Interviewer: The most distinctive residue at this site is the target's only tryptophan, in a loop beside the strands our nanobody faces. The target is a bacterial BolA family transcriptional regulator, and both chains are numbered sequentially.

Target: MTTAERIETILKERLHPAHLELRDESDRHKGHPGAASGGGHFNIFIVSAAFEGRSVLEQHRMVNEALRDLFGPDIHALALKTVPLSQWSSHSDAGPR

Starting nanobody: QVQLAESGGGLVQPGGSLRLSCSASGGLLILYDVGWYRQAPGKQRELVASIDRFADGKTNYADSVKGRFTISRDNVEKRVYLEMNNLKPEDTAVYYCNAKQFSREYWGQGTQVTVSS

The two are predicted to dock like this:
């Protein structure tokens, strides 16, 4: 299972996202397995009802805690955009979700 | 519904600069892939610059504007900007803000940019 697949599985289990996008940016040096740094670089866009009523800092902390065991060997750097479900639903077009 | 509003257009001499601004009501631009498009009379609308919705915002530019135009997002003011430098007569067009999310797409009404000696 790739690190990206592990991240996705953990976040789906822990945070039940209404929407999740993951971009693996680790292969800026394609064809170079075993790059000097151990972990990968990931960019996450995640929408969850679990974020309601929480500051952006608290939302980021929830993601970091869910992925805690992956930091170091699997995740070197993580960029996050966290969105409470109410902000997603109220700023989407009026279709059912 | 999200409604987009552009501002910052105007008349400028060749070599001049303008900054376009896009804001949204009923929505937050930080949740969208945002692009600037332009359309000159009698021509098709073309993409000028875009910035995606991820935190570090990946950008893309039309070849004709690379090195002269810069798209950016201000997460505090919830706006997307297009800095246009070294403007040329061929940059004359109506400029539109566009916001996309899945199959949803919104357009502003446009702001006129005229580059004339």
């Amino acid at each position: 299972m790739t690190t990206a697949e592990r991240i996705e599985t953990i976040l789906k289990e822990r945070l039940h996202p209404a929407h999740l996008e993951l971009r693996d940016e680790s292969d800026r040096h394609k064809g170079h397995p075993g790059a000097a740094s151990g972990g990968g670089h990931f960019n996450i866009f995640i929408v969850s009802a679990a974020f309601e009523g929480r500051s952006v800092l608290e939302q980021h902390r929830m993601v970091n805690e869910a992925l805690r065991d992956l930091f170091g060997p699997d995740i070197h750097a993580l960029a996050l955009k966290t969105v409470p479900l109410s902000q997603w639903s109220s700023h989407s077009d009026a279709g059912p979700r | 519904q999200v409604q987009l509003a552009e501002s910052g257009g105007g008349l400028v001499q060749p070599g001049g600069s303008l900054r376009l601004s896009c804001s949204a009501s009923g929505g937050l631009l930080i949740l969208y892939d945002v692009g600037w498009y332009r359309q000159a009379p009698g021509k098709q609308r073309e993409l000028v610059a875009s910035i995606d919705r991820f935190a570090d915002g990946k950008t893309n530019y039309a070849d004709s504007v690379k090195g002269r135009f810069t798209i950016s997002r201000d997460n505090v003011e919830k706006r997307v900007y297009l800095e246009m430098n070294n403007l040329k007569p061929e940059d004359t067009a109506v400029y539109y803000c566009n916001a996309k999310q899945f199959s949803r797409e919104y357009w502003g009404q446009g702001t006129q940019v005229t580059v004339s000696s």

How do they meet?

Designer: Every pose and verdict here is computed, and none is measured. The binder's CDR3 rests on that tryptophan, Trp88, while CDR2 lies across the strands and CDR1 reaches the target's Lys81 and Val83.

Interviewer: What does Arg53→Glu do in the binder's CDR2?

Designer: Predicted binding is much weaker. Arg53 forms a salt bridge with the target's Glu21, lies against Phe45 and makes a backbone hydrogen bond to Lys81. The mutant has no reliable pose, plausibly because it sets one acid against another.

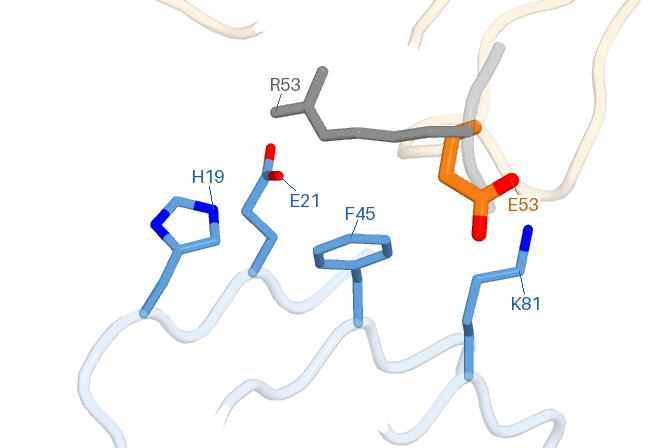
Arg53→Glu overlaid on the earlier pose, with the old side chain gray, the new one orange and target residues, including Glu21 and Phe45, blue. Only one of the repeated predictions is pictured each time, with dashes for its possible hydrogen bonds; the discussion ignores those that don't recur across predictions.

Interviewer: And Asp56→Glu, in the same loop?

Designer: That is predicted to be advantageous. Asp56 merely sits near the target's like-charged Glu25. Glutamate keeps that neighbor but adds a backbone hydrogen bond to Asn43 and packing against Ala79, perhaps because its extra length lets the loop settle. The binder's Leu28 also gains contact with the target's Gln87. This mutant becomes the working design.

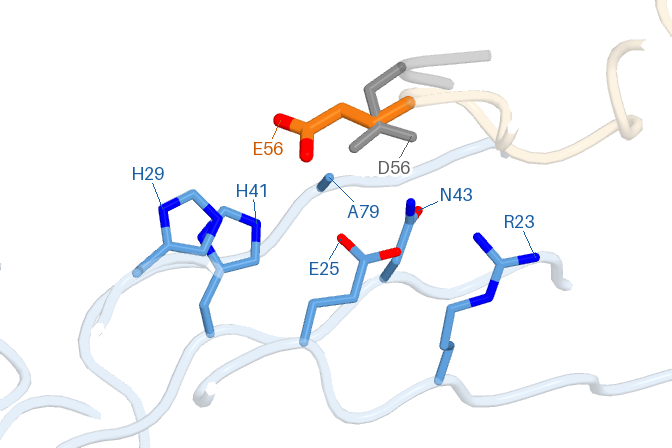
Asp56→Glu with the target's Glu25, Asn43 and Ala79.

Interviewer: How about Arg53→Trp?

Designer: The swap is predicted to be severely damaging, and no convincing complex emerges. An aromatic ring could in principle stack on the target's Phe45, but it cannot replace the salt bridge to Glu21.

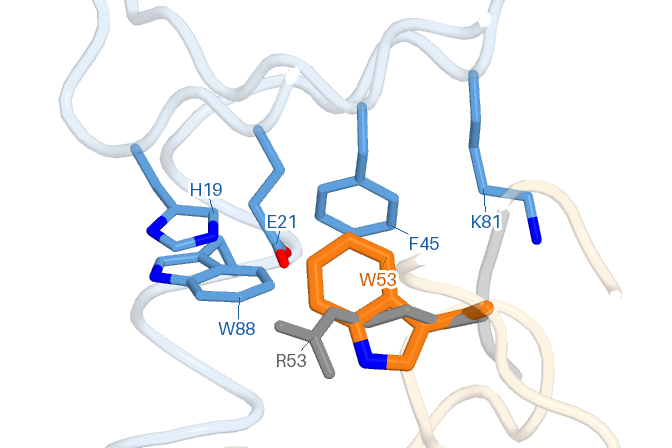
Arg53→Trp overlaid on the earlier pose, near the target's Glu21 and Phe45.

Interviewer: What about Gly26→Gln in CDR1 together with Arg53→Tyr?

Designer: Predicted binding is far weaker, with no dependable pose. Gly26 only grazes the target's His91, whereas tyrosine gives up Arg53's charge pairing with Glu21. I suspect the latter, though the swaps aren't separated.

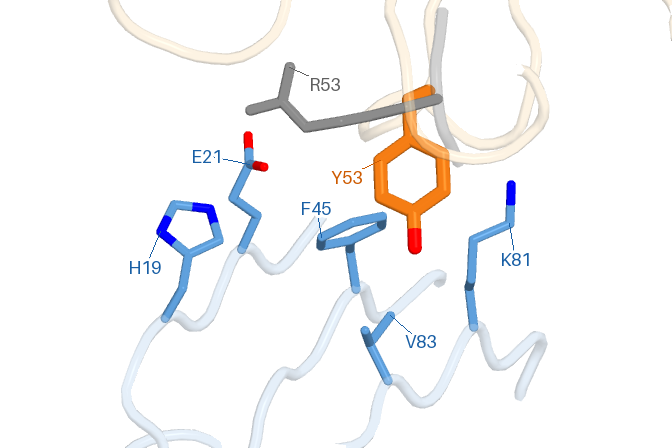
Arg53→Tyr overlaid on the earlier pose, near the target's Glu21, Phe45 and Lys81.

Interviewer: Suppose Glu56→Asp comes with Arg104→Gly in CDR3.

Designer: Then predicted binding is weaker. Asp56 only brushes the target's Asn43 and Ala79, where glutamate holds on. In the working design, Arg104 hydrogen-bonds to the backbone of the target's Ser92 and lies along Asp93 and Gly95, while glycine makes no lasting contact. Either loss could contribute.

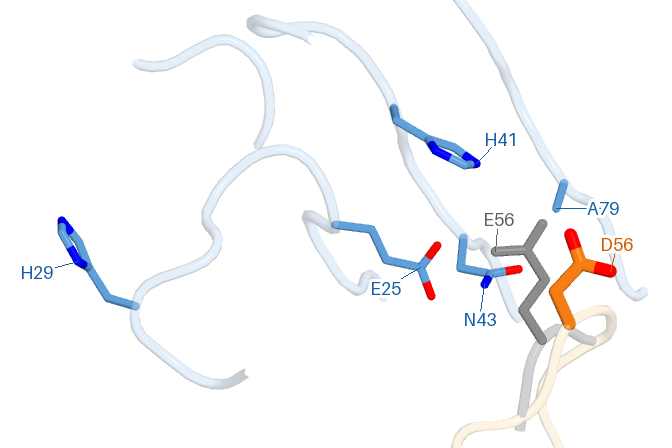
Glu56→Asp with the target's Glu25, Asn43 and Ala79.

Interviewer: And Glu56→Asp with Glu105→Asp?

Designer: This pair is predicted to be damaging. Neither acid at CDR3 position 105 keeps contact with the target. Asp56 loses the links to Asn43 and Ala79 yet stays near Glu25, and the binder's Leu28 leaves Gln87. That undoes the earlier gains, pointing toward position 56.

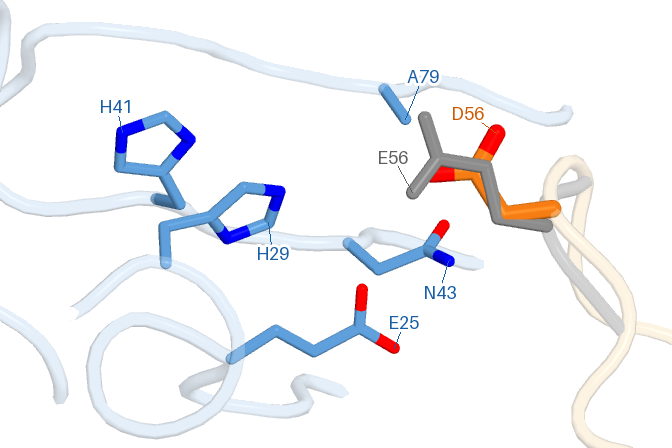
Glu56→Asp beside the target's Glu25, Asn43 and Ala79.

Interviewer: What happens with Ala55→Pro in CDR2?

Designer: In this design, predicted binding is much weaker. Ala55 rests against the target's Leu80, and the mutant cannot be placed with confidence. Proline restricts the backbone, which this version of the loop may not accommodate, but the contacts don't settle the cause.

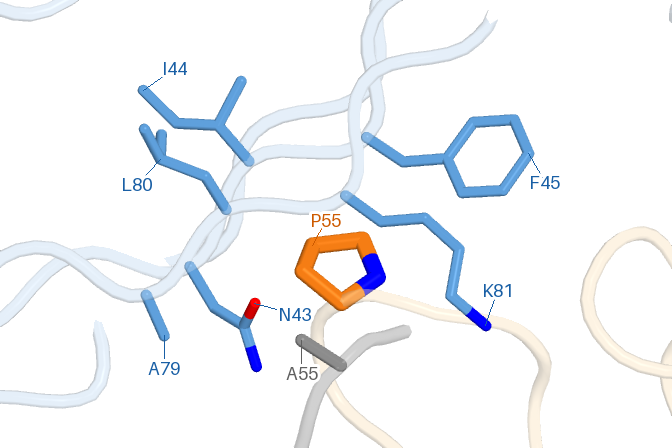
Ala55→Pro overlaid on the earlier pose, near the target's Ala79, Leu80 and Lys81.

Interviewer: Take Leu28→Thr and Tyr32→Gln, both in CDR1.

Designer: Together they are predicted to be very damaging, leaving no trustworthy pose. Leu28 leans on the target's Gln87, and Tyr32 skims His91. Such light contacts hardly explain the effect, so smaller, more polar side chains may be unsettling the loop itself.

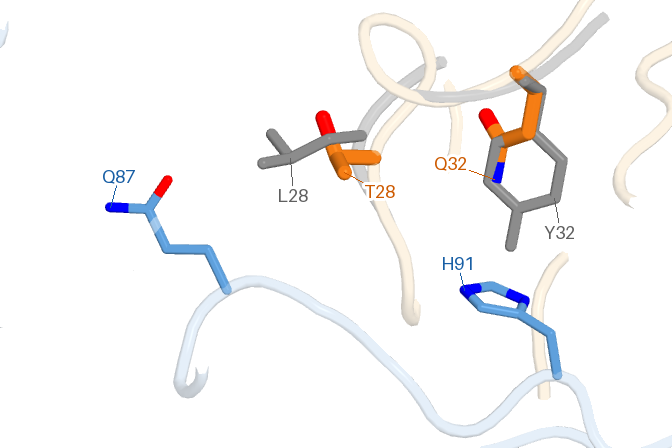
Leu28→Thr and Tyr32→Gln with the target's Gln87 and His91.

Interviewer: How does Phe54→Leu in CDR2 fare with Arg104→Lys?

Designer: The pair is predicted to be tolerated, with no clear gain, so the working design stays. Phe54 spreads over the target's Glu21, Arg23, Asn43, Ile44 and Phe45. Leucine still covers Arg23, Asn43 and Phe45, apparently enough hydrophobic packing. Lys104 retains only Asp93. Meanwhile, the hydrogen bond to Asn43 passes from the binder's Glu56 to Ala55, and its Leu31 reaches Trp88.

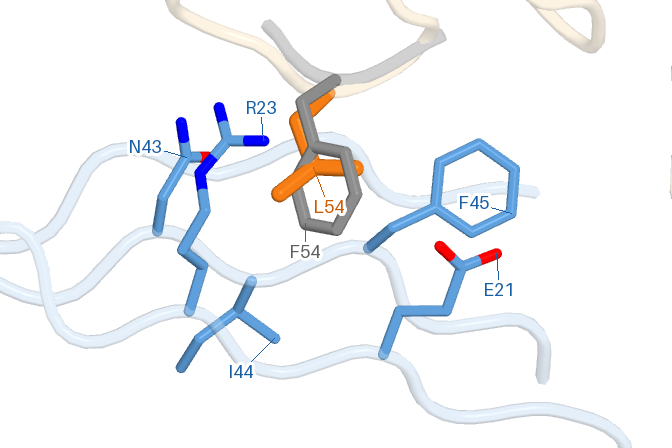
Phe54→Leu with the target's Arg23, Asn43 and Phe45.

Interviewer: What of Tyr106→Ile in CDR3?

Designer: Predicted binding is essentially unchanged. Neither side chain engages the target steadily. The binder's Leu31 picks up the target's His91 without evident benefit, and the swap isn't kept.

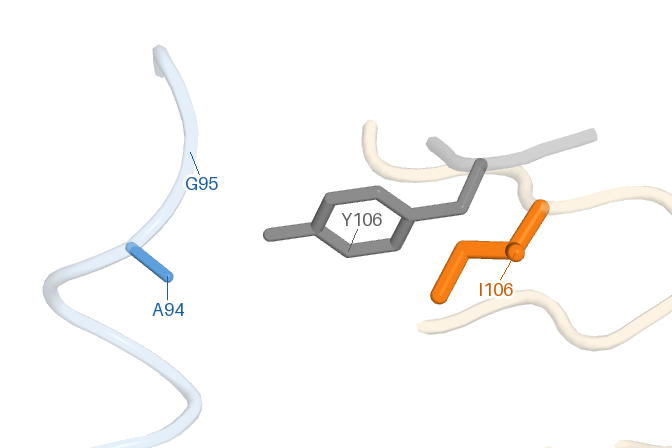
Tyr106→Ile with the target's Ala94 and Gly95.

Interviewer: And Phe54→Gln combined with Ala55→Val?

Designer: That mutant's predicted binding is far weaker, and its pose is unresolved. Glutamine puts a polar amide where the ring packs across the target's strands, and branched valine may crowd the spot where alanine meets Leu80. Either could be responsible.

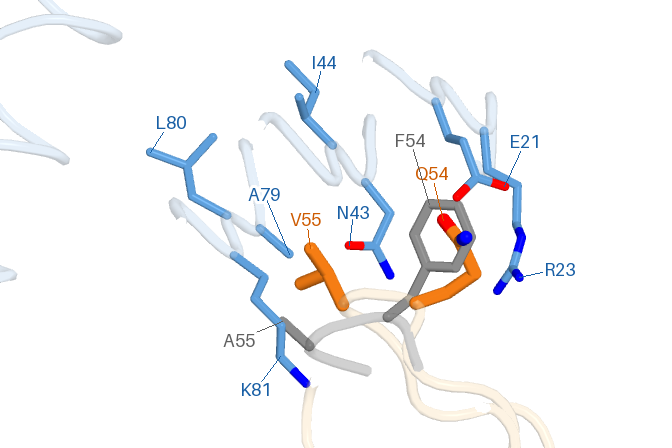
Phe54→Gln and Ala55→Val overlaid on the earlier pose, near the target's Arg23, Asn43 and Leu80.

Interviewer: What does Gly27→Thr do in CDR1?

Designer: It is predicted to be tolerated, without improving on the working design. Both residues only graze the target's His91, so this edge seems to have spare room. Glycine stays.

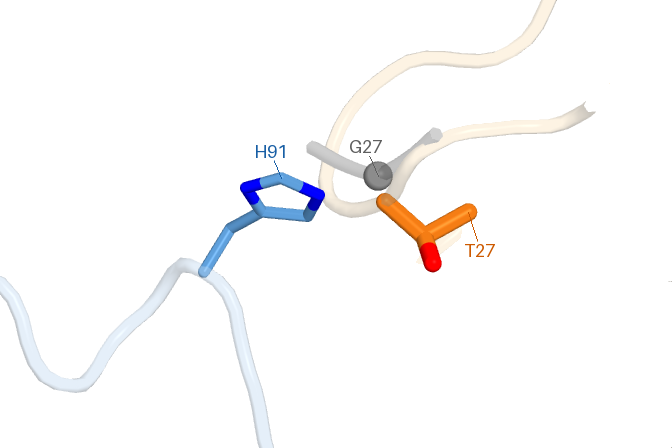
Gly27→Thr with the target's His91.

Interviewer: How about Ile30→His and Leu31→Ile, in that same loop?

Designer: Predicted binding is stronger, and both swaps enter the working design. His30 keeps the backbone hydrogen bond to the target's Lys81 and now packs against that residue too. Ile31 holds Val83 but gives up leucine's contact with Phase45's ring. Histidine's flat face may suit lysine's long side chain, though neither swap is tested alone.

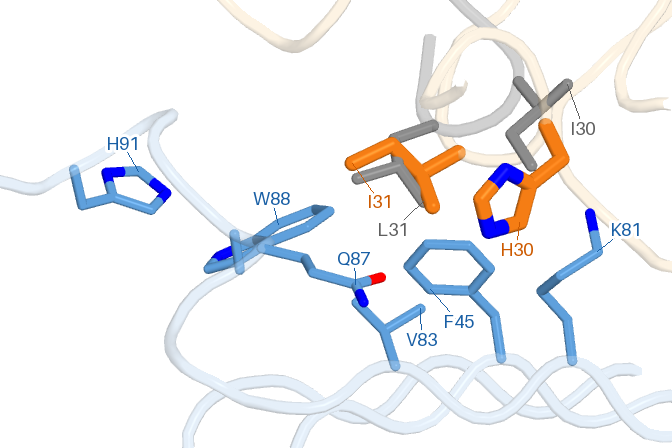
Ile30→His and Leu31→Ile with the target's Phe45, Lys81 and Val83.

Interviewer: Now Ala55→Pro alongside Lys58→Arg, both in CDR2?

Designer: This combination is predicted to be advantageous and becomes the working design. Ala55 touches the target's Ala79 and Leu80, and proline adds Asn43, Ile44 and Lys81. Where Lys58 barely reaches the target's Arg23, arginine lies against it despite their like charges and forms a salt bridge with Glu25. The binder's Phe54 trades Ile44 for Leu22.

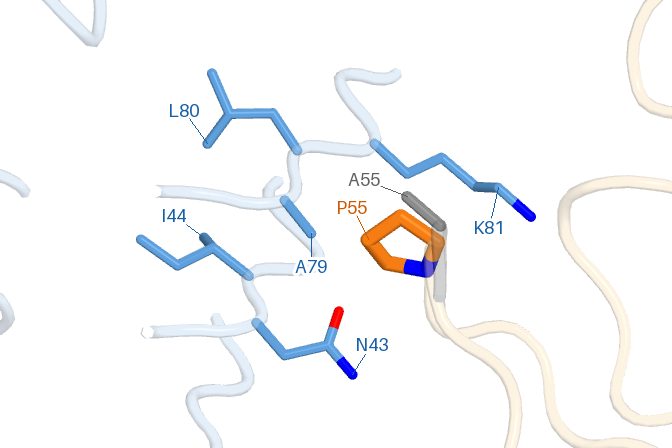
Ala55→Pro with the target's Asn43, Ile44, Ala79, Leu80 and Lys81.

Interviewer: Why does proline fare differently here, and what follows from Phe54→Val with Phe102→Ser in CDR3?

Designer: The new pair is predicted to be severely damaging, with no credible pose. Valine probably cannot span Phe54's patch on the strands, and serine removes the ring resting on the target's His19 and Trp88. Their shares are unclear. As for proline, it seems to depend on its surroundings, which could mean Arg58, the altered CDR1 or both.

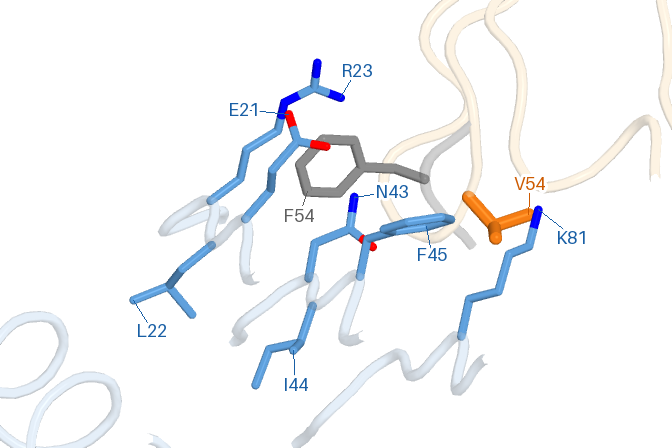
Phe54→Val overlaid on the earlier pose, near the target's Leu22, Arg23 and Phe45.

Interviewer: What about Arg53→Trp with Phe102→Leu?

Designer: Predicted binding is much weaker, again without a reliable pose. The salt bridge to the target's Glu21 is forfeited, and leucine offers His19 and Trp88 no aromatic face. Since Trp53 alone is very damaging in the earlier prediction, this says little about Leu102.

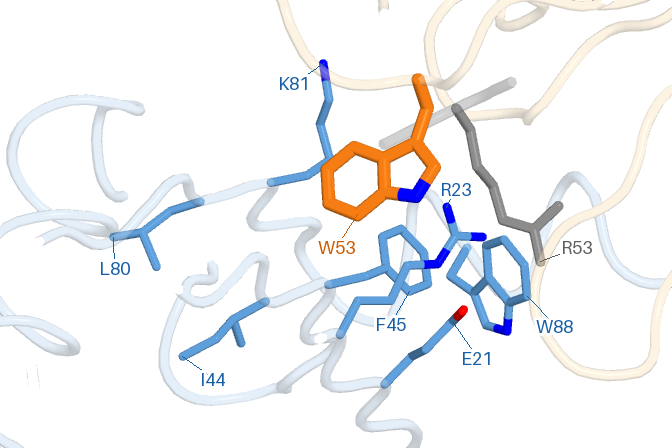
Arg53→Trp with the target's Glu21, Phe45 and Lys81.

Interviewer: And Glu56→Asp by itself?

Designer: On its own it is predicted to be damaging. Glu56 now hydrogen-bonds to the target's His41, besides contacting Asn43 and Ala79. Aspartate keeps Asn43 and gains a salt bridge with Arg23, but loses His41 and Ala79 and sits near Glu25. Reach appears to matter more than that new charge pair.

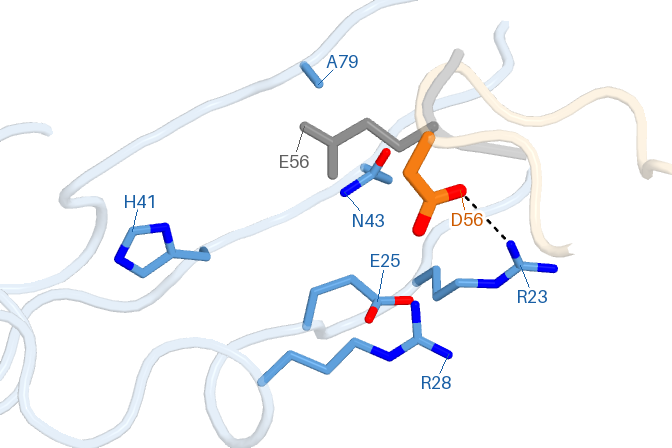
Glu56→Asp with the target's Arg23, Glu25, His41 and Asn43.

Interviewer: Suppose Glu56→Asp is paired with Gln101→Arg in CDR3.

Designer: Predicted binding is weaker. Gln101 simply lies against the target's Trp88, whereas arginine packs on Trp88 and His91, hydrogen-bonds to their backbones and pairs with Asp93. The binder's His30 also bonds to Gln87. But Asp56 keeps only its backbone bond to Asn43, and the gains apparently don't make up for that.

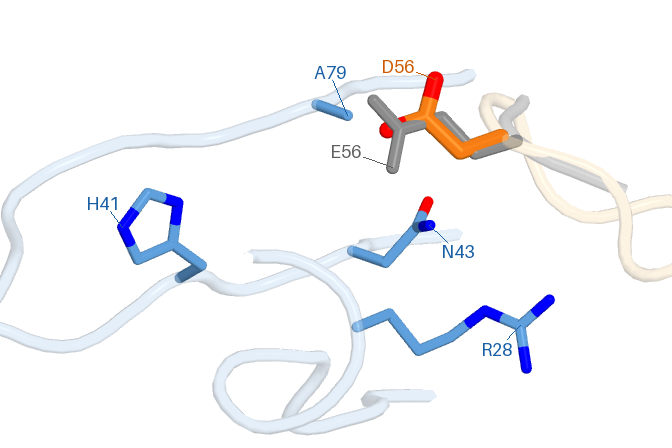
Glu56→Asp with the target's His41, Asn43 and Ala79.

Interviewer: What do Arg53→Phe and Phe54→Gln do together?

Designer: They are predicted to be highly damaging, and the complex is left uncertain. Phenylalanine cannot pair with the target's Glu21, and glutamine is probably a poor cover for the patch around Leu22 and Phe45.

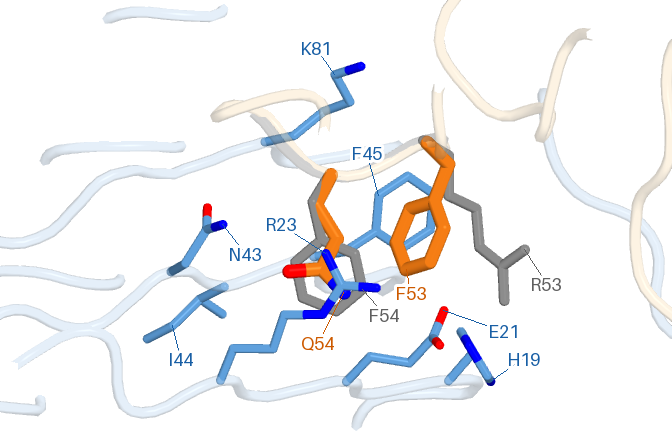
Arg53→Phe and Phe54→Gln overlaid on the earlier pose, near the target's Glu21, Arg23 and Phe45.

Interviewer: Which design comes out best?

Designer: The one carrying Ile30→His, Leu31→Ile, Ala55→Pro, Asp56→Glu and Lys58→Arg. Its predicted binding is far stronger than the starting nanobody's, and its interface is modelled confidently.

Final nanobody: QVQLAESGGGLVQPGGSLRLSCSASGGLLHIYDVGWYRQAPGKQRELVASIDRFPEGRTNYADSVKGRFTISRDNVEKRVYLEMNNLKPEDTAVYYCNAKQFSREYWGQGTQVTVSS

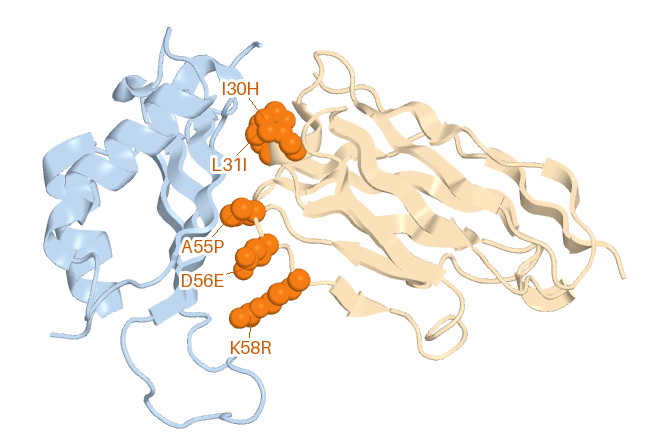
The final complex, with the target pale blue, the binder pale orange and side chains that differ from the start as orange spheres.

Interviewer: So what does this target want from a binder?

Designer: The predictions favor a CDR2 fitted closely to the strands. That means arginine at binder position 53 for the target's Glu21, a sizeable hydrophobic side chain at 54 over Arg23, Asn43 and Phe45, and glutamate at 56 to reach His41 and Ala79. Pro55 is favored in the company of Arg58, which pairs with Glu25, and of His30 and Ile31, which meet Lys81 and Val83. The binder's Leu28 on Gln87 and Phe102 on His19 and Trp88 look worth keeping, though neither is tested alone. Its positions 27 and 106 seem forgiving.

The predictions disfavor acidic or aromatic residues at 53, aspartate at 56 and Pro55 alone in the earlier design. Glutamine and valine at 54 are also suspect, although they appear only alongside other swaps.